Mutations in an antibody Fv designed against a bacterial mRNA interferase

Target, an mRNA interferase from a Deltaproteobacteria bacterium: MVIRRGQIWWVDFADRGGSEPGYRHPALVLQRDEVNASRIATVVVCVLTSNRALARAPGNTLLPRRATRLARDCVANASQLATVNKDDLDQLIATLPRDLLAKVSRGVGWFLQLES

Starting Fv: VH: QVQLVQSGAEVKKPGSSVKVSCKASGGDIDDIILGWVRQAPGQGLEWVGSVDPSMGIINYARKFQGRVTITADKSSNIAYMELTSLRFEDTAVYYCARIVLTISPKSPFDYSEHMAVWGQGTTVTVSS VL: QSALTQPPSASGSPGQSVTISCTGTYNAFGGLNGVSWYQQHAGKVPKLMIFEVSKRPSGVPDRFSGSKSGNTASLTVSGLQAEDEADYYCSSSRLLFHVFVFGGGTKLTVL

Structure prediction before any mutation:
């Protein structure tokens, strides 16, 4: 399986320290492809939420359902970045168009104060 | 304003199944995130599982995994929770509740989820 | 067994204040920042009283207040009235994943 930046996957999130098994949720791969192609066991993802009200939060990006192939529009939530194991990526959903990926990347960069 | 109306009381034998319905009014079921919570007699509230139909997300409490199925039907505007292989300890009132995100007017980063609107409950009695 | 621990009971006389605690033992939910509180009268459905630690829904009297310090959330009922006699549950969620946990509940008795 080939993990690439801009892909949306079903991800099995583990419950850290908990008695609960992991839970399945859509997320967008933000990690660079040079790193994705390496032996690193982990990948950095951005959680997608159906809650459209969060689109107005700074750093967040509204993603039309057509671009994600999900049933409804969703929001890339810059405040929910996670490191997961590559093996936790279960099923590829879609690849985001380049212009939308750039918008998400700028929003996350703002959220993390990575550009002025 | 969303309202949730549940199916009527059920009496079931051990080893059988029950399917509880939760009909939404005042909103489309596909826009409603639903949780299912049960309460055995004299006991506390226990989360069973949740569904976000718009994204196809379904999560179950570990204790029920393998025995519970939660679905939502857009055409009827009804959500269902089915529990199989019933045991005496499954005797409880089963609630559906709408999970709502609120965002503070003070900050777009202050938000939480909670169960804002509850169905009236469905009593399921498992007896031989 | 719940990740949220409540005392099983609390009591007070009319007009007094009572505080009910909710403590996370190893809180995977980030220190209870999204805790909510539910009131349940005997034989009735639960009712949301507090969300987001301290916020009241419309129609909930301001004598109900919520707070948090460290891994402990608190519900305070001031000016205690007979109608406040009920079970009270705290709850938290893993945000945006719709996974919930409830405390064991506290039976509040008005003497």
């Amino acid at each position: 399986m080939v993990i690439r930046r801009g892909q949306i996957w079903w991800v099995d999130f583990a419950d850290r320290g908990g008695s609960e098994p992991g839970y399945r949720h859509p997320a967008l791969v933000l990690q660079r492809d040079e790193v994705n192609a390496s032996r690193i066991a982990t990948v950095v993802v951005c959680v997608l939420t159906s809650n459209r009200a969060l689109a107005r939060a700074p750093g967040n990006t509204l993603l039309p359902r057509r671009a994600t192939r999900l049933a409804r529009d969703c929001v890339a939530n810059a405040s929910q970045l996670a490191t997961v194991n590559k093996d936790d990526l279960d099923q590829l959903i879609a690849t985001l168009p380049r212009d939308l990926l750039a918008k998400v990347s700028r929003g996350v960069g703002w959220f993390l104060q990575l550009e002025s | 304003q969303v309202q949730l109306v549940q199916s009527g009381a059920e009496v079931k034998k051990p080893g059988s199944s029950v399917k509880v319905s939760c009909k939404a009014s005042g909103g489309d079921i596909d826009d409603i995130i639903l949780g299912w919570v049960r309460q055995a007699p004299g006991q506390g509230l226990e989360w069973v599982g949740s569904v976000d139909p718009s994204m196809g997300i379904i999560n179950y409490a570990r204790k029920f995994q393998g025995r519970v199925t939660i679905t939502a039907d857009k055409s009827s505007n009804i959500a269902y929770m089915e529990l199989t292989s019933l045991r005496f300890e499954d005797t409880a009132v089963y609630y559906c509740a709408r999970i709502v995100l609120t965002i503070s007017p003070k900050s777009p980063f202050d938000y939480s989820e909670h169960m804002a609107v509850w169905g009236q409950g469905t009593t399921v009695t498992v007896s031989s | 067994q719940s990740a949220l621990t409540q005392p099983p009971s609390a009591s007070g006389s009319p007009g007094q204040s009572v505080t009910i605690s909710c403590t996370g033992t190893y809180n995977a939910f980030g220190g209870l920042n999204g805790v909510s509180w539910y009131q349940q009268h005997a034989g009735k459905v639960p009712k949301l009283m507090i969300f987001e630690v301290s916020k009241r829904p419309s129609g909930v009297p301001d004598r109900f207040s919520g707070s948090k310090s460290g891994n402990t959330a608190s519900l305070t009922v001031s000016g205690l009235q007979a109608e406040d006699e009920a079970d009270y549950y705290c709850s938290s969620s893993r945000l945006l994943f719709h996974v919930f946990v409830f405390g064991g509940g506290t039976k509040l008795t008005v003497l």

In the starting model, heavy CDR-H1 and CDR-H2 lay near target Pro26, Ser50 and Arg72, while CDR-H3 reached target Leu54, Pro58, Trp110 and Phe111. Light CDR-L3 covered a patch including target Phe13, Tyr23, His25 and Val47. Below, binder residues are labelled heavy or light, and unlabelled residues belong to the target. Numbering is sequential along each chain.

All structures were computed, so every binding effect drawn from them is a prediction rather than a measurement. Each mutant was made from and compared with the baseline, the best design up to that point.

1. With heavy Asp30Ser and light Leu96Arg, predicted binding weakened greatly. Light Leu96 had rested against Thr49, Leu54 and Gln80, whereas heavy Asp30 only grazed Arg72. The mutant could not be placed reliably. Burying a charge at light 96 was a plausible cause, although neither mutation was tested alone.

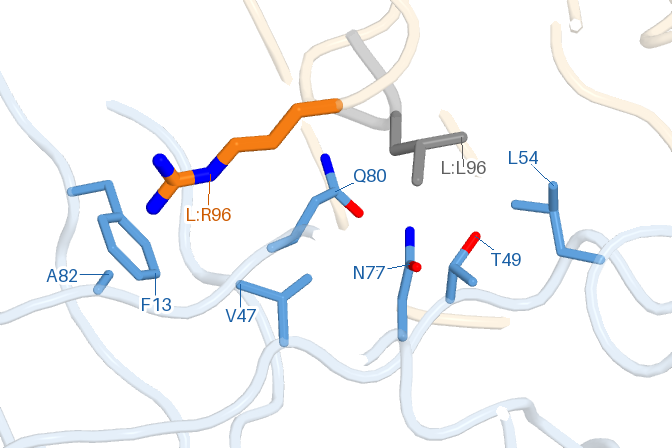
Light Leu96Arg near target Thr49, Leu54 and Gln80, with the old side chain gray, the new one orange and target residues blue. The close-ups each come from a single predicted structure, whose polar contacts are dashed; the text goes by what most predictions agree on, which may be fewer bonds.

2. Incorporating heavy Met55Ser, heavy Phe109Leu and light Phe97Tyr sharply reduced predicted affinity. Heavy Met55 had touched Pro26 and Leu48 through Ser50, heavy Phe109 had met Pro58, Trp110 and Phe111, and light Phe97 had sat among Phe13, Tyr23, His25 and Val47. No dependable binding mode emerged, perhaps because two nonpolar side chains shrank while a third gained a hydroxyl.

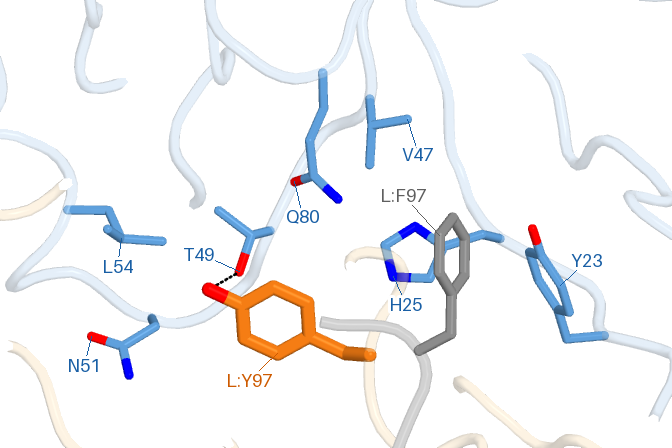
Light Phe97Tyr near target Tyr23, His25 and Val47.

3. With heavy Phe109Leu and light Arg94Asn in place, modelled binding was weaker than for the baseline. The leucine kept Pro58 but no longer reached Trp110 or Phe111, suggesting that this aromatic pair needed a ring. The asparagine lost the arginine's hydrogen bond and packing with Tyr23. Light Leu95 also lost its backbone hydrogen bond to Gln80.

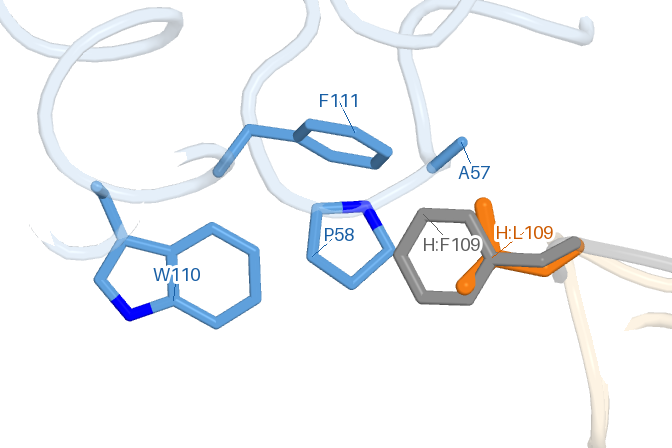
Heavy Phe109Leu near target Pro58, Trp110 and Phe111.

4. When light Leu96Tyr and light Phe97Tyr were introduced, the prediction was severe impairment. The original pair had covered largely nonpolar surface, including Leu54, Phe13 and Val47. The mutant's position was uncertain, but its hydroxyls may have been costly to bury without hydrogen-bond partners.

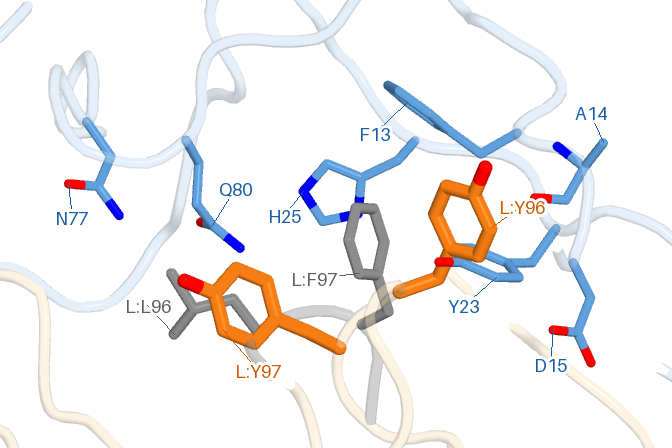
Light Leu96Tyr and Phe97Tyr, laid onto the earlier design's pose, near target Phe13, Tyr23, His25 and Gln80.

5. Heavy Phe109Ile with light Tyr26Met strongly destabilized the modelled complex. Light Tyr26 had touched only Gly17, while heavy Phe109 had engaged Pro58, Trp110 and Phe111. New contacts could not be assigned with confidence. Loss of the ring at heavy 109 was again a possible cause.

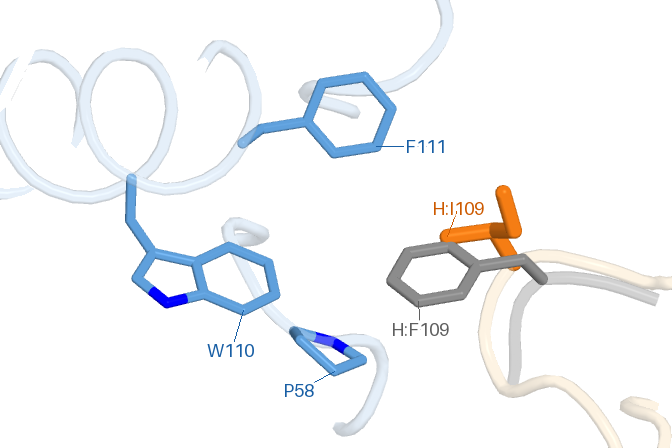
Heavy Phe109Ile near target Pro58, Trp110 and Phe111.

6. With heavy Asp31Ala and heavy Asp52Glu, predicted binding improved, and this mutant became the baseline. The alanine gave up a salt bridge to Arg72, while the longer glutamate kept the hydrogen bond to Ser50. Light Arg94 gained a hydrogen bond to the Ala14 backbone, and heavy Met55 left Pro26, Leu48 and Thr49. These mixed changes did not clearly explain the gain.

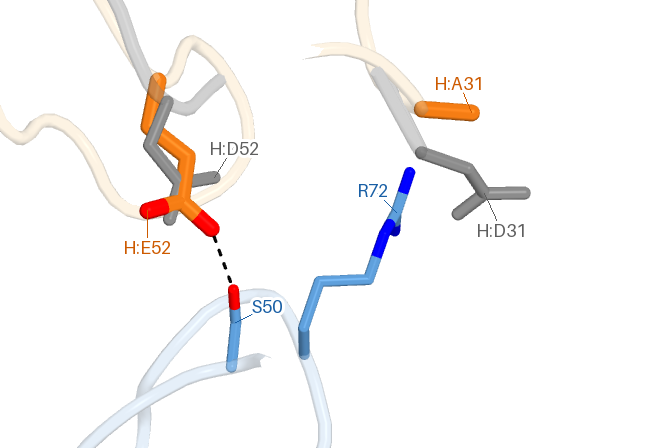
Heavy Asp52Glu and Asp31Ala with target Ser50 and Arg72.

7. Incorporating heavy Ser54Phe, heavy Tyr111Asn and light Leu95Arg hardly altered predicted affinity, and the baseline was retained. Heavy 54 still met Arg72. Heavy 111 kept Leu54 but lost hydrogen bonds to Asn77 and Ser79, and light 95 lost its backbone bond to Gln80. Either those bonds contributed little or another change offset their loss.

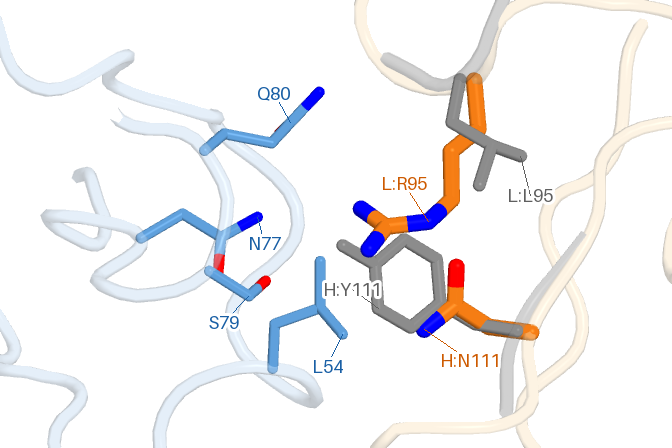
Heavy Tyr111Asn and light Leu95Arg near target Leu54, Asn77, Ser79 and Gln80.

8. With heavy Ile103Leu and heavy Tyr111Ile in place, computed binding was weaker than for the baseline. Heavy 103 stayed against Ala53 and Leu54. Heavy Ile111 touched Leu54 but could not hydrogen-bond to Asn77 or Ser79, and light Arg94 lost its bond to Ala14. Mutant 7 had tolerated the same losses, so side-chain shape or polarity may have mattered.

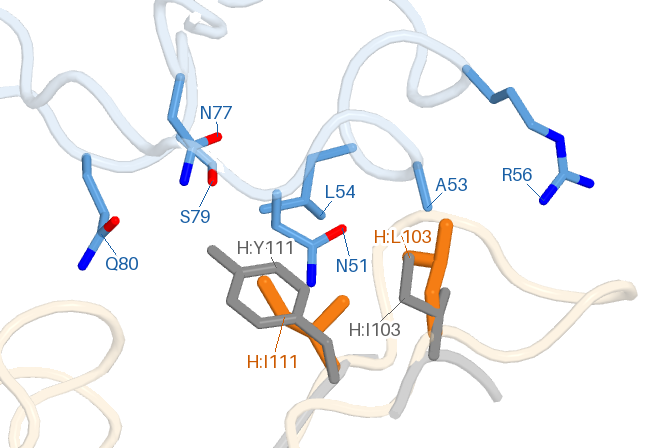
Heavy Ile103Leu and Tyr111Ile near target Ala53, Leu54, Asn77 and Ser79.

9. When heavy Ile32Leu, heavy Met55Leu and light Phe97Ile were introduced, the predicted result was a large impairment. Heavy Ile32 had made no lasting contact, heavy Met55 had lain against Ser50, Leu70 and Cys74, and light Phe97 against Phe13, His25 and Val47. No reliable complex was obtained. Branched side chains may have substituted poorly for a flexible methionine and a flat ring.

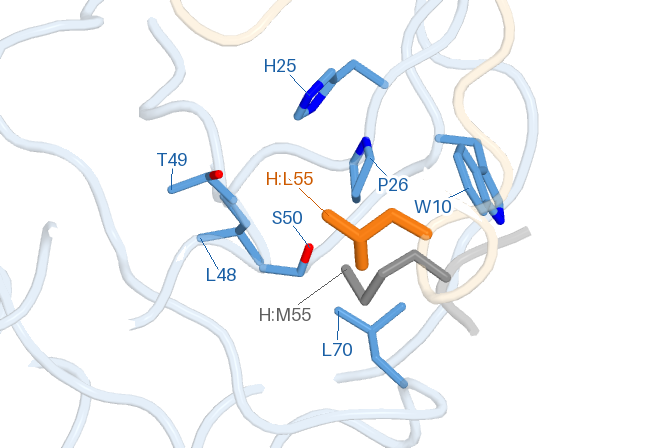
Heavy Met55Leu near target Pro26, Ser50 and Leu70.

10. Heavy Ala31Asp, heavy Ile33Val and light Gly30Val stabilized the modelled complex and were carried forward. Restored heavy Asp31 regained its salt bridge to Arg72, heavy Asp30 formed one too, and heavy Gln65 reached Pro21. Neither valine steadily touched the target. Charge pairing was therefore the simplest explanation, although indirect effects of the valines remained possible.

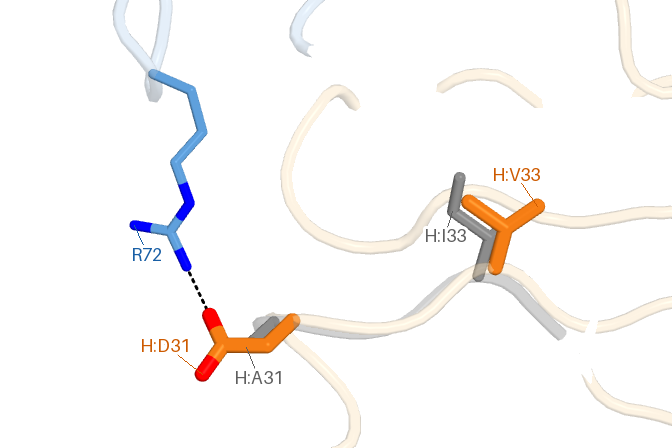
Heavy Ala31Asp and Ile33Val with target Arg72.

11. With heavy Ser107Asn and heavy His114Ile, predicted binding improved, and both entered the baseline. Neither CDR-H3 position made persistent target contact before or after. Elsewhere, heavy Ser54 gained a hydrogen bond to Arg72, and heavy Gln65 left Pro21. An effect on loop conformation was conceivable, but the contacts did not establish one.

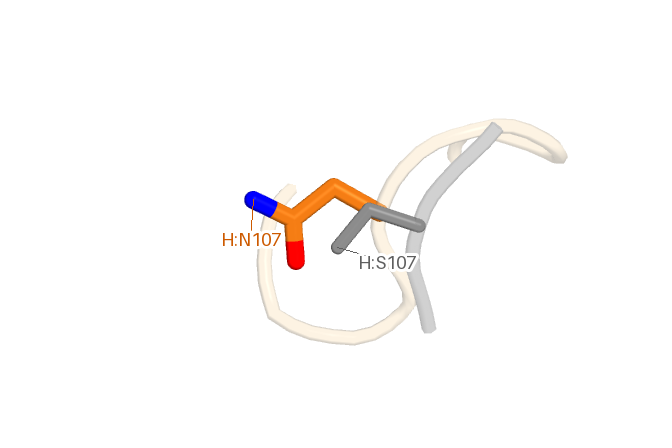
Heavy Ser107Asn, with no target residue close enough to be drawn.

12. Incorporating heavy Asn59Tyr and light Leu96Phe reduced predicted affinity. Heavy 59 stayed against Tyr23 but traded a hydrogen bond to the Arg24 backbone for one to His25. Light 96 exchanged Thr49, Leu54 and Gln80 for Val47, and heavy Tyr111 lost its bond to Asn77. The ring at light 96 may have been too bulky for the leucine's site.

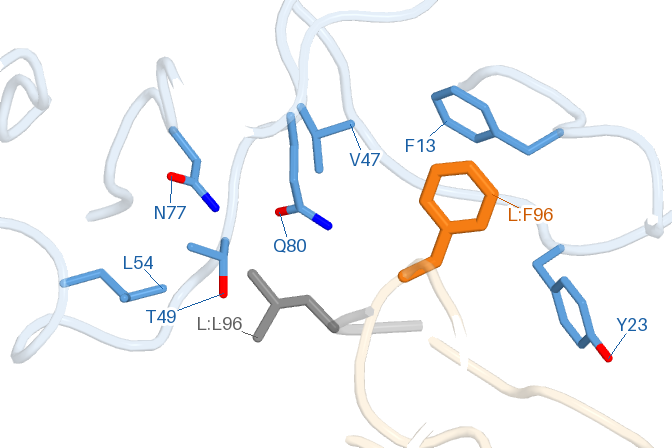
Light Leu96Phe near target Val47, Thr49, Leu54 and Gln80.

13. With heavy Ile103Met and light Arg94Tyr in place, modelled binding was about the same as for the baseline, and neither was kept. The methionine retained Ala53 and Leu54 and extended to Arg56. The tyrosine lay against Tyr23, whereas the arginine had hydrogen-bonded to the Ala14 backbone. Both positions appeared to accept another large side chain, unless opposing effects cancelled.

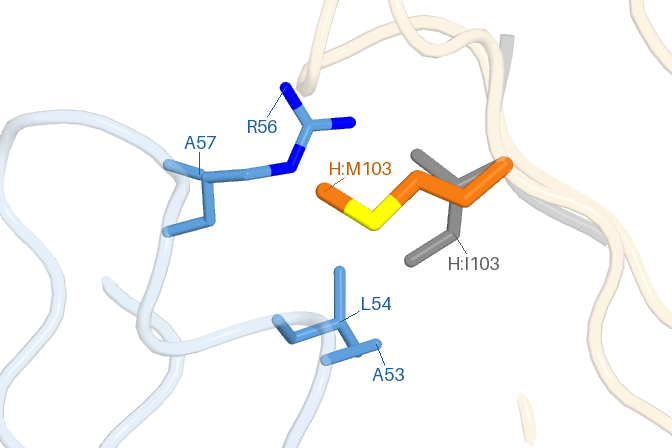
Heavy Ile103Met near target Ala53, Leu54 and Arg56.

14. When heavy Met55Ile and light Val99Glu were introduced, the prediction was impaired binding. The isoleucine kept Ser50 and Arg72 but lost Leu70 and Cys74, and heavy Ser54 lost its hydrogen bond to Arg72. The glutamate added a hydrogen bond to Tyr23, which may not have repaid the lost packing or the cost of desolvating a charge.

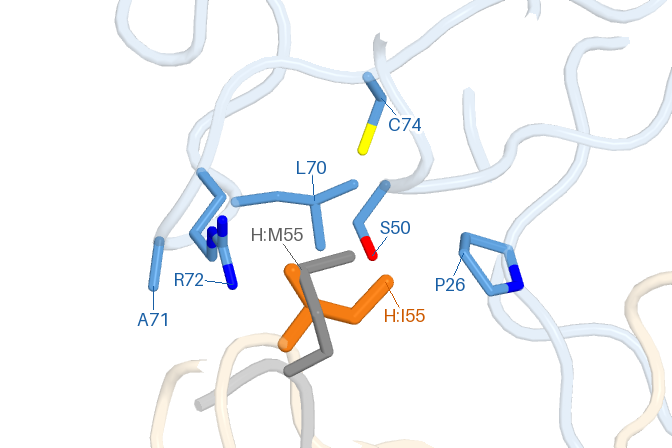
Heavy Met55Ile near target Ser50, Leu70, Arg72 and Cys74.

15. Light Leu95Ile, light Leu96Ile and light Phe97Ile destabilized the modelled complex. Light 95 kept its backbone bond to Gln80 but lost its packing there, and light 96 exchanged Leu54 for Val47. Light 97 lost Phe13 and Val47, touching only Tyr23 and His25. Beta-branched side chains seemed to fit this patch less well.

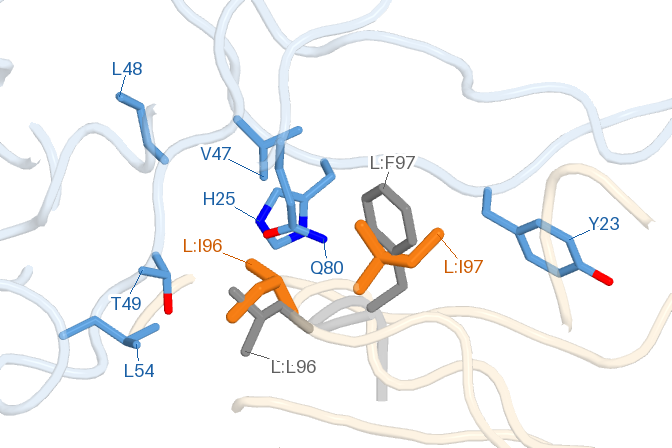
Light Leu96Ile and Phe97Ile near target Tyr23, His25, Val47 and Leu54.

16. With heavy Glu52Asp, heavy Tyr111Glu and light Ala28Gly, predicted binding weakened greatly. Heavy Glu111 lost the hydrogen bonds to Asn77 and Ser79 and placed a charge beside nonpolar Leu54, probably unfavorably. Heavy Asp52 still bonded to Ser50, but heavy Asp30, Ser54 and Met55 each lost an interaction with Arg72, so the shorter acid may also have contributed. Light Gly28 only brushed Asp15.

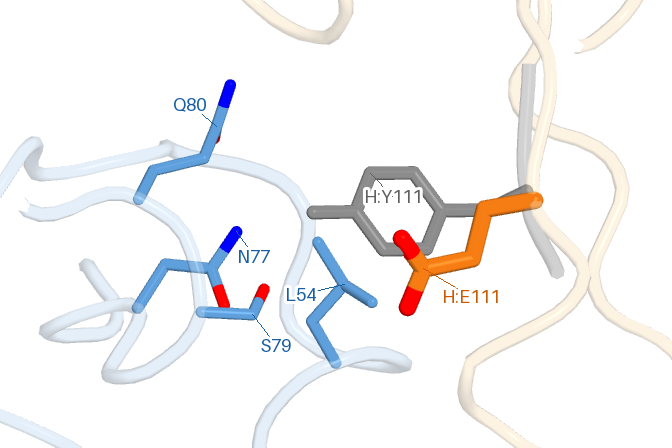
Heavy Tyr111Glu near target Leu54, Asn77 and Ser79.

The best design overall was mutant 11: VH: QVQLVQSGAEVKKPGSSVKVSCKASGGDIDDIVLGWVRQAPGQGLEWVGSVEPSMGIINYARKFQGRVTITADKSSNIAYMELTSLRFEDTAVYYCARIVLTISPKNPFDYSEIMAVWGQGTTVTVSS VL: QSALTQPPSASGSPGQSVTISCTGTYNAFVGLNGVSWYQQHAGKVPKLMIFEVSKRPSGVPDRFSGSKSGNTASLTVSGLQAEDEADYYCSSSRLLFHVFVFGGGTKLTVL

It differed from the start by heavy Ile33Val, Asp52Glu, Ser107Asn and His114Ile, and by light Gly30Val. Its predicted binding was far better than that of the starting Fv, and its interface was modelled with confidence. Of the new residues, only heavy Glu52 steadily contacted the target.

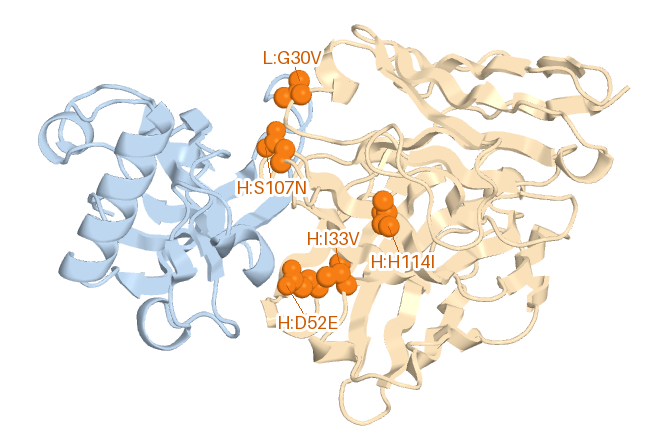
The final complex, with the target pale blue, the binder pale orange and side chains differing from the start as orange spheres.

Because mutations were always combined, preferences at single positions remained inferences. The predictions favored a nonpolar core: phenylalanine at light 97 against Phe13, His25 and Val47, leucine at light 96 against Thr49 and Leu54, phenylalanine at heavy 109 against Pro58, Trp110 and Phe111, and flexible methionine at heavy 55 reaching Leu70 and Cys74. Around it, they favored acids at heavy 30 and 31 near Arg72, glutamate at heavy 52 for Ser50, and a neutral polar residue such as tyrosine at heavy 111. Heavy 103 and light 94 allowed some variation. The changes to avoid, by these predictions, were charges beside Leu54, hydroxyls at light 96 and 97, extra bulk at light 96, shorter or branched replacements for heavy Met55, and loss of either phenylalanine ring.